The target was CRE-CLEC-178, a protein from Rhabditida.

Target sequence, possibly a single domain: MWIPAENVCRSMGGHLASIKDESENLFVHKLRKKSNVWIGLNKLNDTFQVYKWSDGTEADYLNWDSSQPNEPEVDCAYMAFHQEQRGTWFDYGCREMLPQFFVCELPMP

Starting nanobody, numbered sequentially along the chain like the target: QVQLVESGGGLVQAGGSLRLSCAASGFTYDIPIMAWYRQAPGKEREWVAAIYVKSDKIKYADSVKGRFTISRDNAKNTVYLQMNSLKPEDTAVYYCYVQSRRRYWGQGTQVTVSA

Computed backbone of the complex, before any changes:
């Protein structure tokens, strides 16, 4: 689930990954093996309904899959595993049990 | 160059109707989300309605459900907001929002609802 994953990242002093450009997207994509991973993109508990990163920054770079986003009633997002290494994003329910994996972004010292 | 051109705002009496339009042009990527926001004087901008183009699914803010209808014309990349049973509290600048690989805002169109 997305919220527990964000809480794990916060306990380590960071957040779920925020992705600011294509090179960061490729970097996060290479970190995972054969799994979809939660990323920090969300509009959870947000009456404004605009996606943002869990670290509070604006999401000006977006790498949605060509079919996505497609569900206004879900508020979280994951990066999909693709054989072609595109690392595109899907909107998803924040309470879904899958994906089980996630990527944290920690601040640099 | 991306352009969002809003139209249809104006002055209307309470209980009346208006239809807003936003024509989107200059996009090189797909447009998966089209939406309307509004900002009343002295208040923060608030979300009104969204249409998710890939699924044609729609969501409304509670304050406008049953009175406002969002729709689109896929052939023209145009989104509409039909506003019925207008109230003075609907007075605001209405902004078109388009989400593609980046987020875009229109310049806004004024809607004024007199008592």
């Amino acid at each position: 689930m997305w919220i527990p994953a964000e809480n794990v990242c916060r306990s380590m002093g960071g957040h779920l990954a925020s992705i600011k450009d294509e090179s960061e997207n490729l970097f996060v994509h290479k970190l995972r093996k054969k799994s979809n991973v939660w990323i920090g993109l969300n509009k959870l508990n947000d009456t404004f309904q605009v996606y943002k990163w869990s670290d509070g920054t604006e999401a000006d770079y977006l790498n949605w899959d060509s079919s996505q986003p497609n569900e206004p009633e879900v508020d979280c997002a994951y990066m999909a595993f693709h054989q072609e290494q595109r690392g595109t994003w899907f909107d998803y329910g924040c309470r879904e049990m899958l994906p089980q994996f996630f990527v944290c972004e920690l601040p640099m010292p | 160059q991306v352009q969002l051109v809003e139209s249809g705002g104006g002055l209307v009496q309470a209980g009346g109707s208006l239809r807003l339009s936003c024509a989107a042009s200059g996009f090189t990527y797909d447009i998966p989300i089209m939406a309307w926001y509004r900002q009343a004087p002295g208040k923060e901008r608030e979300w009104v309605a969204a249409i998710y183009v890939k699924s044609d699914k729609i969501k409304y803010a509670d304050s406008v459900k049953g009175r406002f209808t969002i729709s689109r014309d896929n052939a023209k990349n145009t989104v509409y907001l039909q506003m019925n049973s207008l109230k003075p509290e609907d007075t605001a600048v209405y902004y078109c929002y388009v989400q593609s690989r980046r987020r875009y805002w229109g310049q806004g169109t004024q809607v004024t609802v007199s008592a």

All structures and binding effects here came from computer predictions, not experiments.

Round 1 tried Arg103→Ser in the nanobody's CDR3. The arginine lay against target Val50 and formed salt bridges with Glu58 and Asp60. Predicted target engagement was comparable, so the starting design stayed the baseline. Serine only grazed target Ala59, while binder Tyr97 picked up Val50. The salt bridges apparently offered little net benefit.

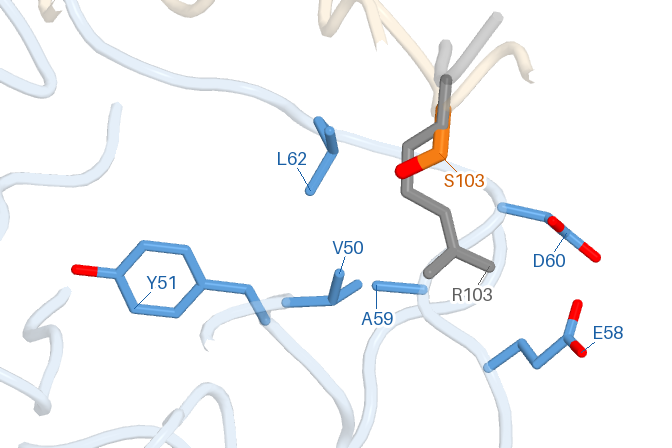
Arg103→Ser near target Val50, Glu58 and Asp60, with the old side chain gray, the new one orange and target residues blue. Here and below, any dashes link polar atoms that lie close in one sampled model; some don't hold up in repeat predictions, and the text doesn't count them.

Round 2 tested Tyr52→Gln in CDR2, where the tyrosine rested along the target loop from Pro69 to Pro72. Following this mutation, the nanobody was predicted to bind far more weakly, and the baseline stood. No reliable complex emerged. Aromatic rings stack well against prolines, and a flexible amide probably could not replace that flat surface.

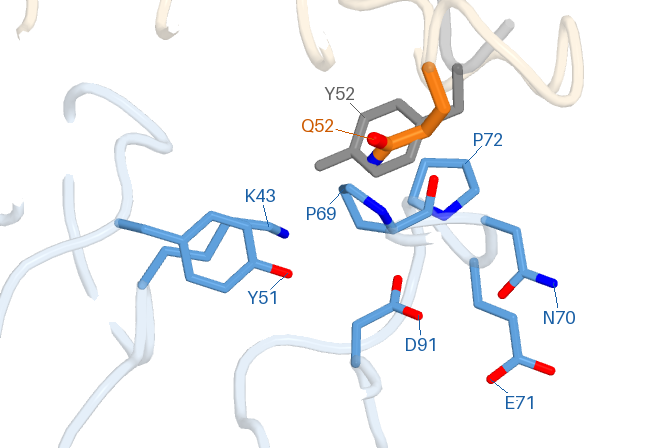
Tyr52→Gln beside target Pro69, Asn70, Glu71 and Pro72.

Round 3 combined Tyr52→Met, Lys54→Ser and Lys59→Arg, all in CDR2. Lys54 hydrogen-bonded to the backbone of target Ser66. Lys59 hydrogen-bonded to target Gln49 and paired with Glu73, though it sat near the like-charged Lys43. Modelled binding worsened sharply, and the set was dropped. The nanobody could not be placed with confidence. Losing the tyrosine might have been enough, leaving the lysine mutations unjudged.

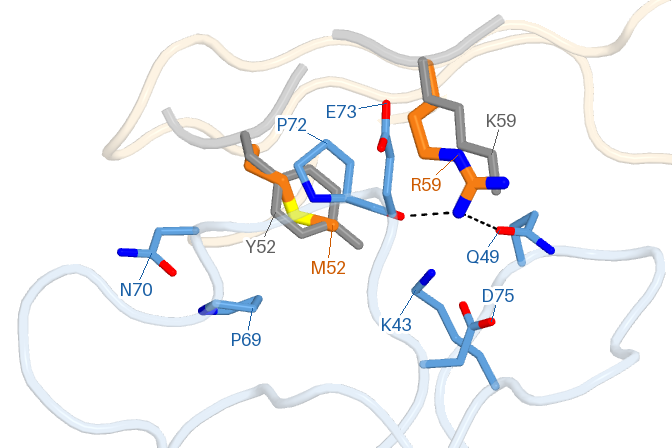
Tyr52→Met and Lys59→Arg near target Gln49, Pro69, Pro72 and Glu73.

Round 4 made Pro32→His in CDR1, where the proline touched target Pro69. Computed engagement improved, making this the new baseline. Histidine kept that contact, reached target Trp64 and hydrogen-bonded to the backbone of Gln68. Elsewhere, binder Arg101 gained a salt bridge to target Glu22, and binder Tyr97 met Val50. A ring that can also donate a hydrogen bond plausibly suited this partly aromatic, partly polar patch.

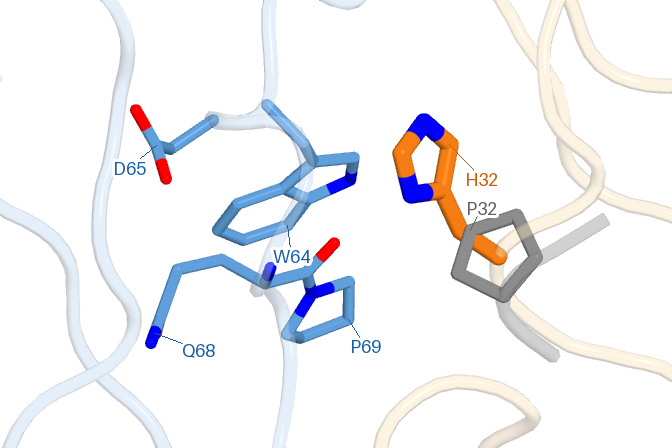
Pro32→His beside target Trp64, Gln68 and Pro69.

Round 5 tried Tyr97→Phe in CDR3, at that contact with target Val50. The mutant was expected to bind about as strongly as before and was not kept. Phenylalanine only brushed Val50, which binder Arg103 now touched, and binder Gln99 lost a hydrogen bond to target Trp64. The tyrosine hydroxyl seemed dispensable.

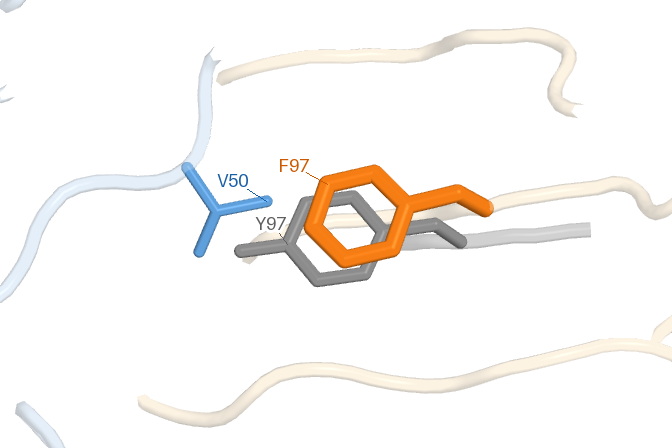
Tyr97→Phe next to target Val50.

Round 6 brought together Lys57→Phe, Tyr97→Met and Arg102→His. Lys57, in CDR2, paired with target Glu71 and touched Pro72. Tyr97 met target Val50, and Arg102, in CDR3, skimmed Asp60 and Leu62. Predicted binding worsened, so the baseline remained. Phenylalanine kept Pro72 but lost the salt bridge, methionine made no lasting contact, and histidine hydrogen-bonded to the backbone of target Asp60. Binder Arg103 also lost its pairing with Asp60. Removing positive charge from an acidic surface may have hurt, but no mutation was isolated.

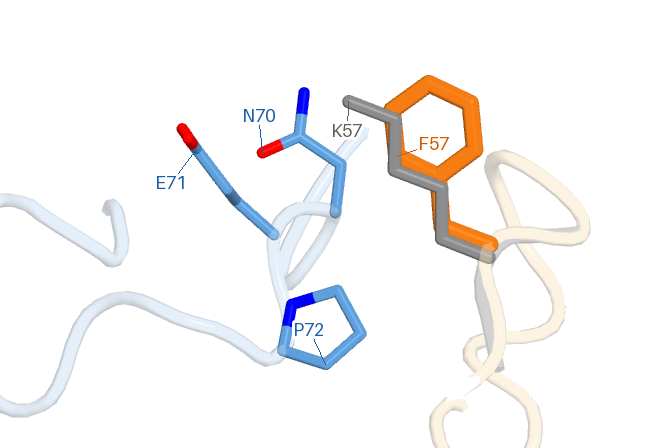
Lys57→Phe near target Asn70, Glu71 and Pro72.

Round 7 tested His32→Asn with Asp56→Gly and Ile58→Thr in CDR2. His32 contacted target Trp64, Gln68 and Pro69, Asp56 had no stable partner, and Ile58 grazed Pro72. Modelled engagement was comparable to the baseline, which was retained. Asparagine kept only Pro69, while the other positions stayed peripheral. The contacts did not explain why giving up the histidine cost so little.

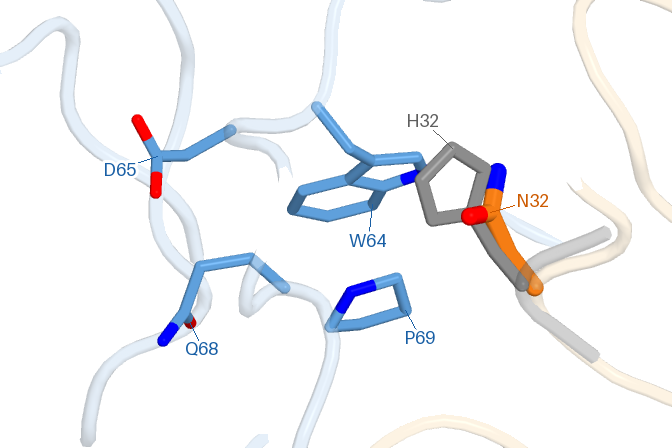
His32→Asn beside target Trp64, Gln68 and Pro69.

Round 8 combined His32→Phe, Lys59→His and Gln99→Phe. These replaced the partners of target Trp64 and Gln68, of Gln49 and Glu73, and, in CDR3, of Leu62 and Trp64, respectively. Afterwards the nanobody was predicted to bind much more weakly, and the set was discarded. No trustworthy binding mode was found. Crowding around target Trp64 or loss of the Glu73 salt bridge could have been responsible.

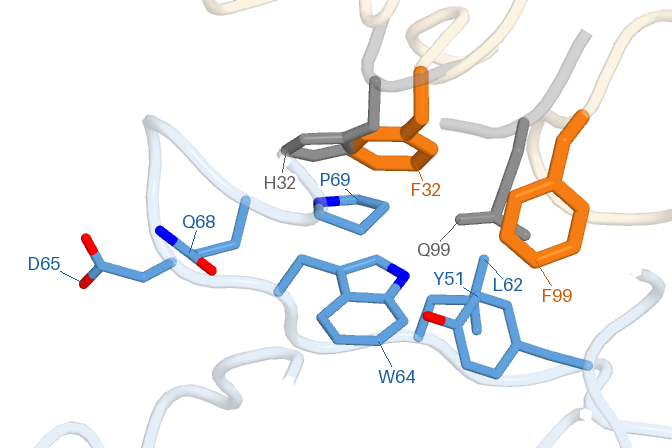
His32→Phe and Gln99→Phe around target Leu62, Trp64 and Pro69.

Round 9 made Ile58→Thr, Gln99→Val and Arg102→Lys. Gln99 lay against target Leu62 and hydrogen-bonded to Trp64, while Ile58 only skimmed Pro72 and Arg102 skimmed Asp60 and Leu62. Computed binding improved, and all three joined His32 in the baseline. The new side chains touched the target only lightly, and binder Arg101 lost its salt bridge to Glu22. The contacts did not account for the gain, and no single mutation could be credited.

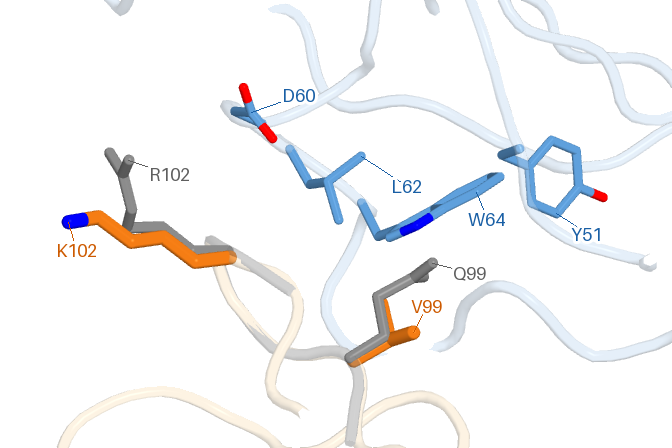
Gln99→Val and Arg102→Lys near target Asp60, Leu62 and Trp64.

Round 10 tried Tyr52→Asn, against the target's Pro69 to Pro72 loop. Predicted engagement fell steeply, leaving the baseline in place. The complex could not be modelled reliably. Like glutamine, asparagine presumably offered the prolines too little nonpolar surface.

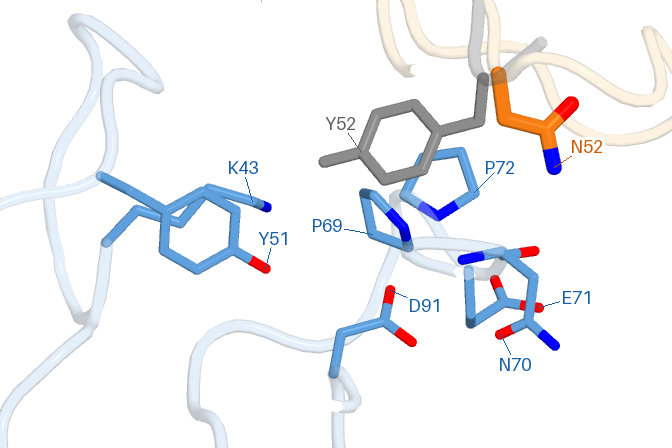
Tyr52→Asn laid onto the earlier design's pose, beside target Pro69, Asn70, Glu71 and Pro72.

Round 11 tested Tyr52→Arg, Ser100→Arg and Arg103→Tyr. Tyr52 covered the proline loop, and Ser100, in CDR3, brushed target Leu62. Arg103 paired with target Glu58 and Asp60 and hydrogen-bonded to the backbone of Ala59. The variant was expected to bind far more weakly and was set aside. Its placement was uncertain, and the missing Tyr52 ring was a likely cause that obscured the CDR3 mutations.

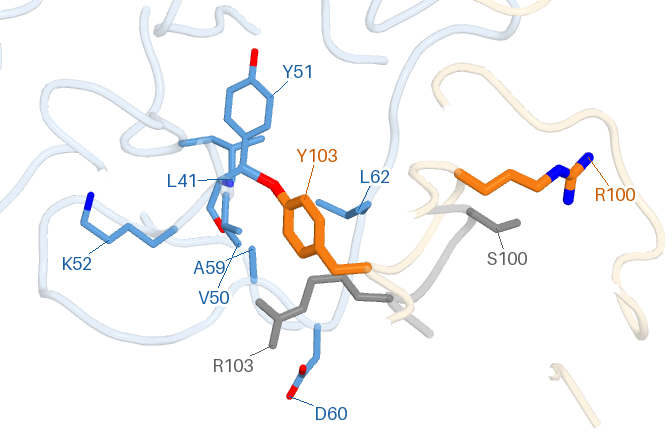
Ser100→Arg and Arg103→Tyr near target Val50, Ala59, Asp60 and Leu62.

Round 12 made Arg103→Asn alone, at the same contacts with target Glu58, Ala59 and Asp60. Modelled binding improved, and this became the baseline. Asparagine gave up the salt bridges but kept a hydrogen bond to the Ala59 backbone, and binder Lys102 settled against target Asp60. A compact amide may have made that bond without the cost of immobilizing a long side chain. Serine had lacked the bond, though it was tried in a different background.

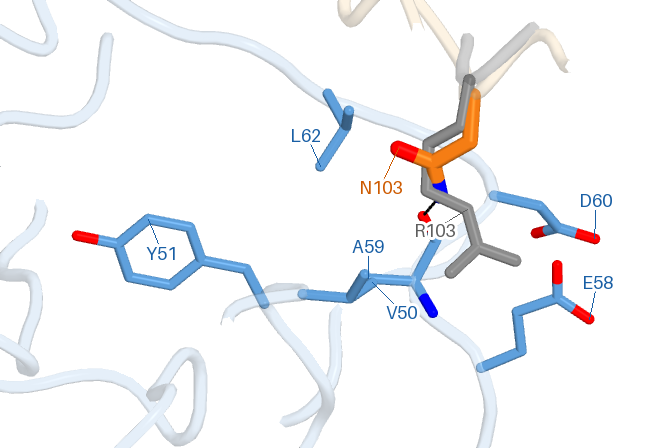
Arg103→Asn beside target Glu58, Ala59 and Asp60.

Round 13 tried Tyr52→Ser, again at the target's proline loop. Computed engagement was greatly reduced, so the baseline stood. Serine only grazed target Asn70 and Pro72, and binder Lys54 lost hold of Ser66 and Ser67. New backbone hydrogen bonds, from binder His32 to target Ser66 and binder Tyr37 to target Gln49, did not compensate. The ring probably helped seat CDR2 as well as covering the prolines.

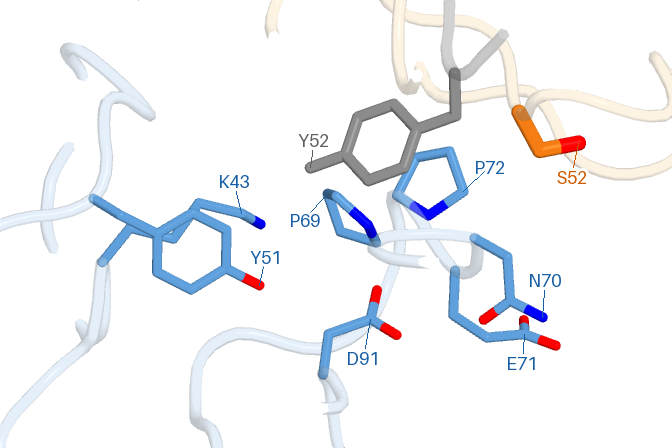
Tyr52→Ser near target Pro69, Asn70 and Pro72.

Round 14 combined Tyr52→Ile, Val99→Leu and Arg101→Trp. Besides Tyr52's loop contacts, this involved Val99's light touch on target Leu62 and Trp64, and the hydrogen bonds from Arg101 in CDR3 to target Tyr61 and the Leu62 backbone. The nanobody was then predicted to bind much more weakly, and none was kept. No dependable complex formed in the model. A branched side chain may have been a poor substitute for the flat ring, though the other mutations could have contributed.

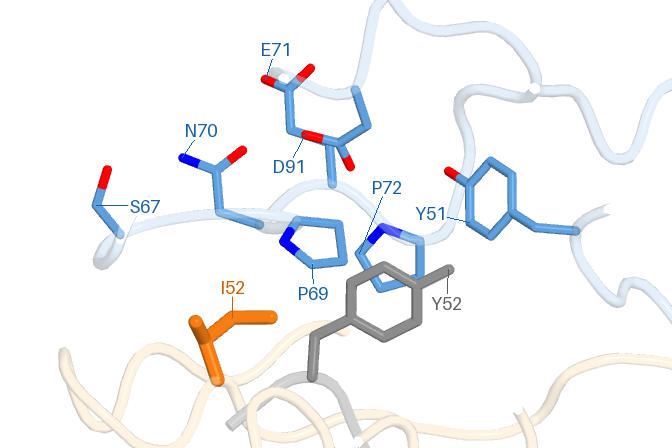
Tyr52→Ile beside target Pro69, Asn70, Glu71 and Pro72.

Round 15 tested Asp56→Asn, at a CDR2 position with no steady target partner. Predicted binding held, and the baseline was unchanged. Asparagine made no lasting contact either, so the charge there probably mattered little.

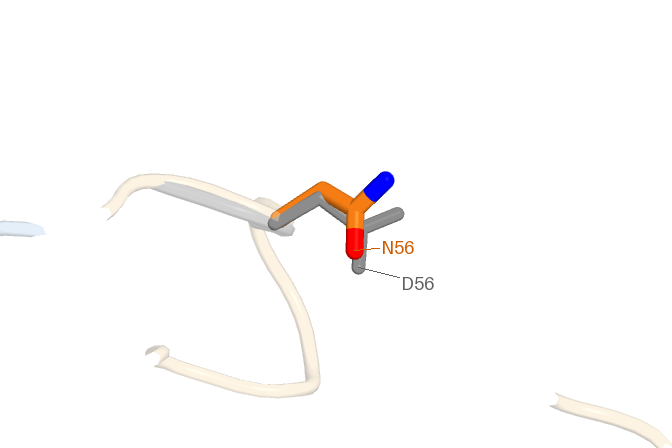
Asp56→Asn, with no target residue close enough to draw.

Round 16 made Asp30→Ser, Tyr52→Leu and Lys59→Gly. Asp30, in CDR1, brushed target Ser66, Tyr52 lay on the proline loop, and Lys59 engaged Gln49, Pro72 and Glu73. Modelled engagement dropped sharply, and the set was rejected. No convincing binding mode remained, plausibly because both the ring and a salt bridge were gone.

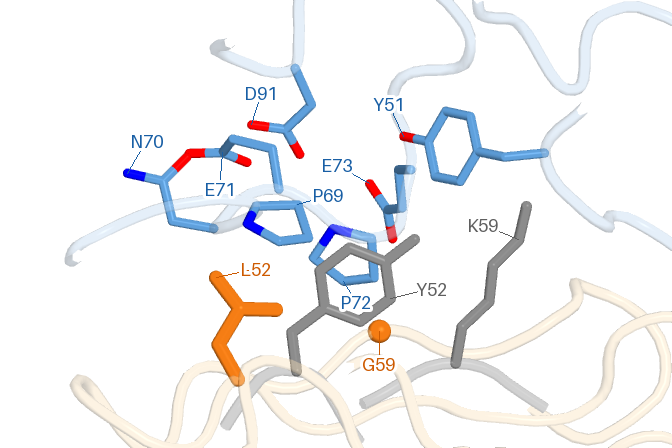
Tyr52→Leu and Lys59→Gly near target Pro69, Pro72 and Glu73.

The best design came from round 12 and carried Pro32→His, Ile58→Thr, Gln99→Val, Arg102→Lys and Arg103→Asn. It was predicted to bind far better than the start, with a confidently modelled interface.

Its sequence: QVQLVESGGGLVQAGGSLRLSCAASGFTYDIHIMAWYRQAPGKEREWVAAIYVKSDKTKYADSVKGRFTISRDNAKNTVYLQMNSLKPEDTAVYYCYVVSRKNYWGQGTQVTVSA

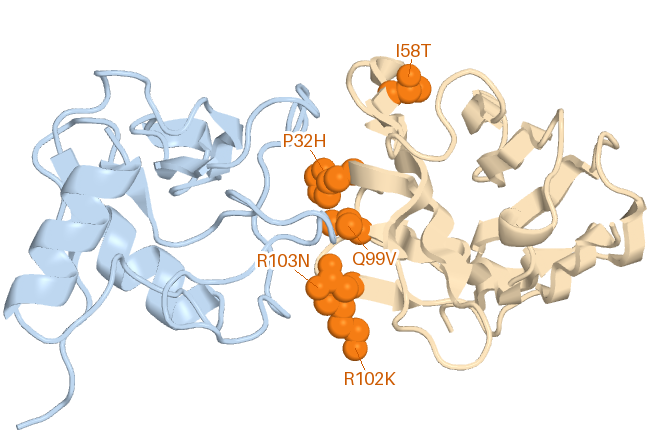
The whole final complex, with the target pale blue, the binder pale orange and side chains that differ from the start as orange spheres.

Above all, the predictions favored a binder with Tyr52 against the target's Pro69 to Pro72 loop. Every replacement fared far worse, the small or polar ones Gln, Asn and Ser on their own, although no other aromatic was tried. Binder Lys54, Lys57 and Lys59 reached target Ser66, Glu71 and Glu73 respectively and looked worth keeping, but were only mutated in combinations. Framework Tyr37, Arg45, Trp47 and Trp105 surrounded target Phe48 and went untested.

The models also favored histidine over proline at binder position 32, beside target Trp64 and Gln68, with asparagine tolerated in one combination. In CDR3 they favored the compact Asn103 bonding to the target's Ala59 backbone over arginine's salt bridges, alongside Val99, Arg101 and Lys102. Binder position 56 was permissive, and position 97 accepted either tyrosine or phenylalanine. The clearest thing to avoid was losing the ring at 52, followed, less certainly, by stripping the CDR2 lysines or adding bulk at 99.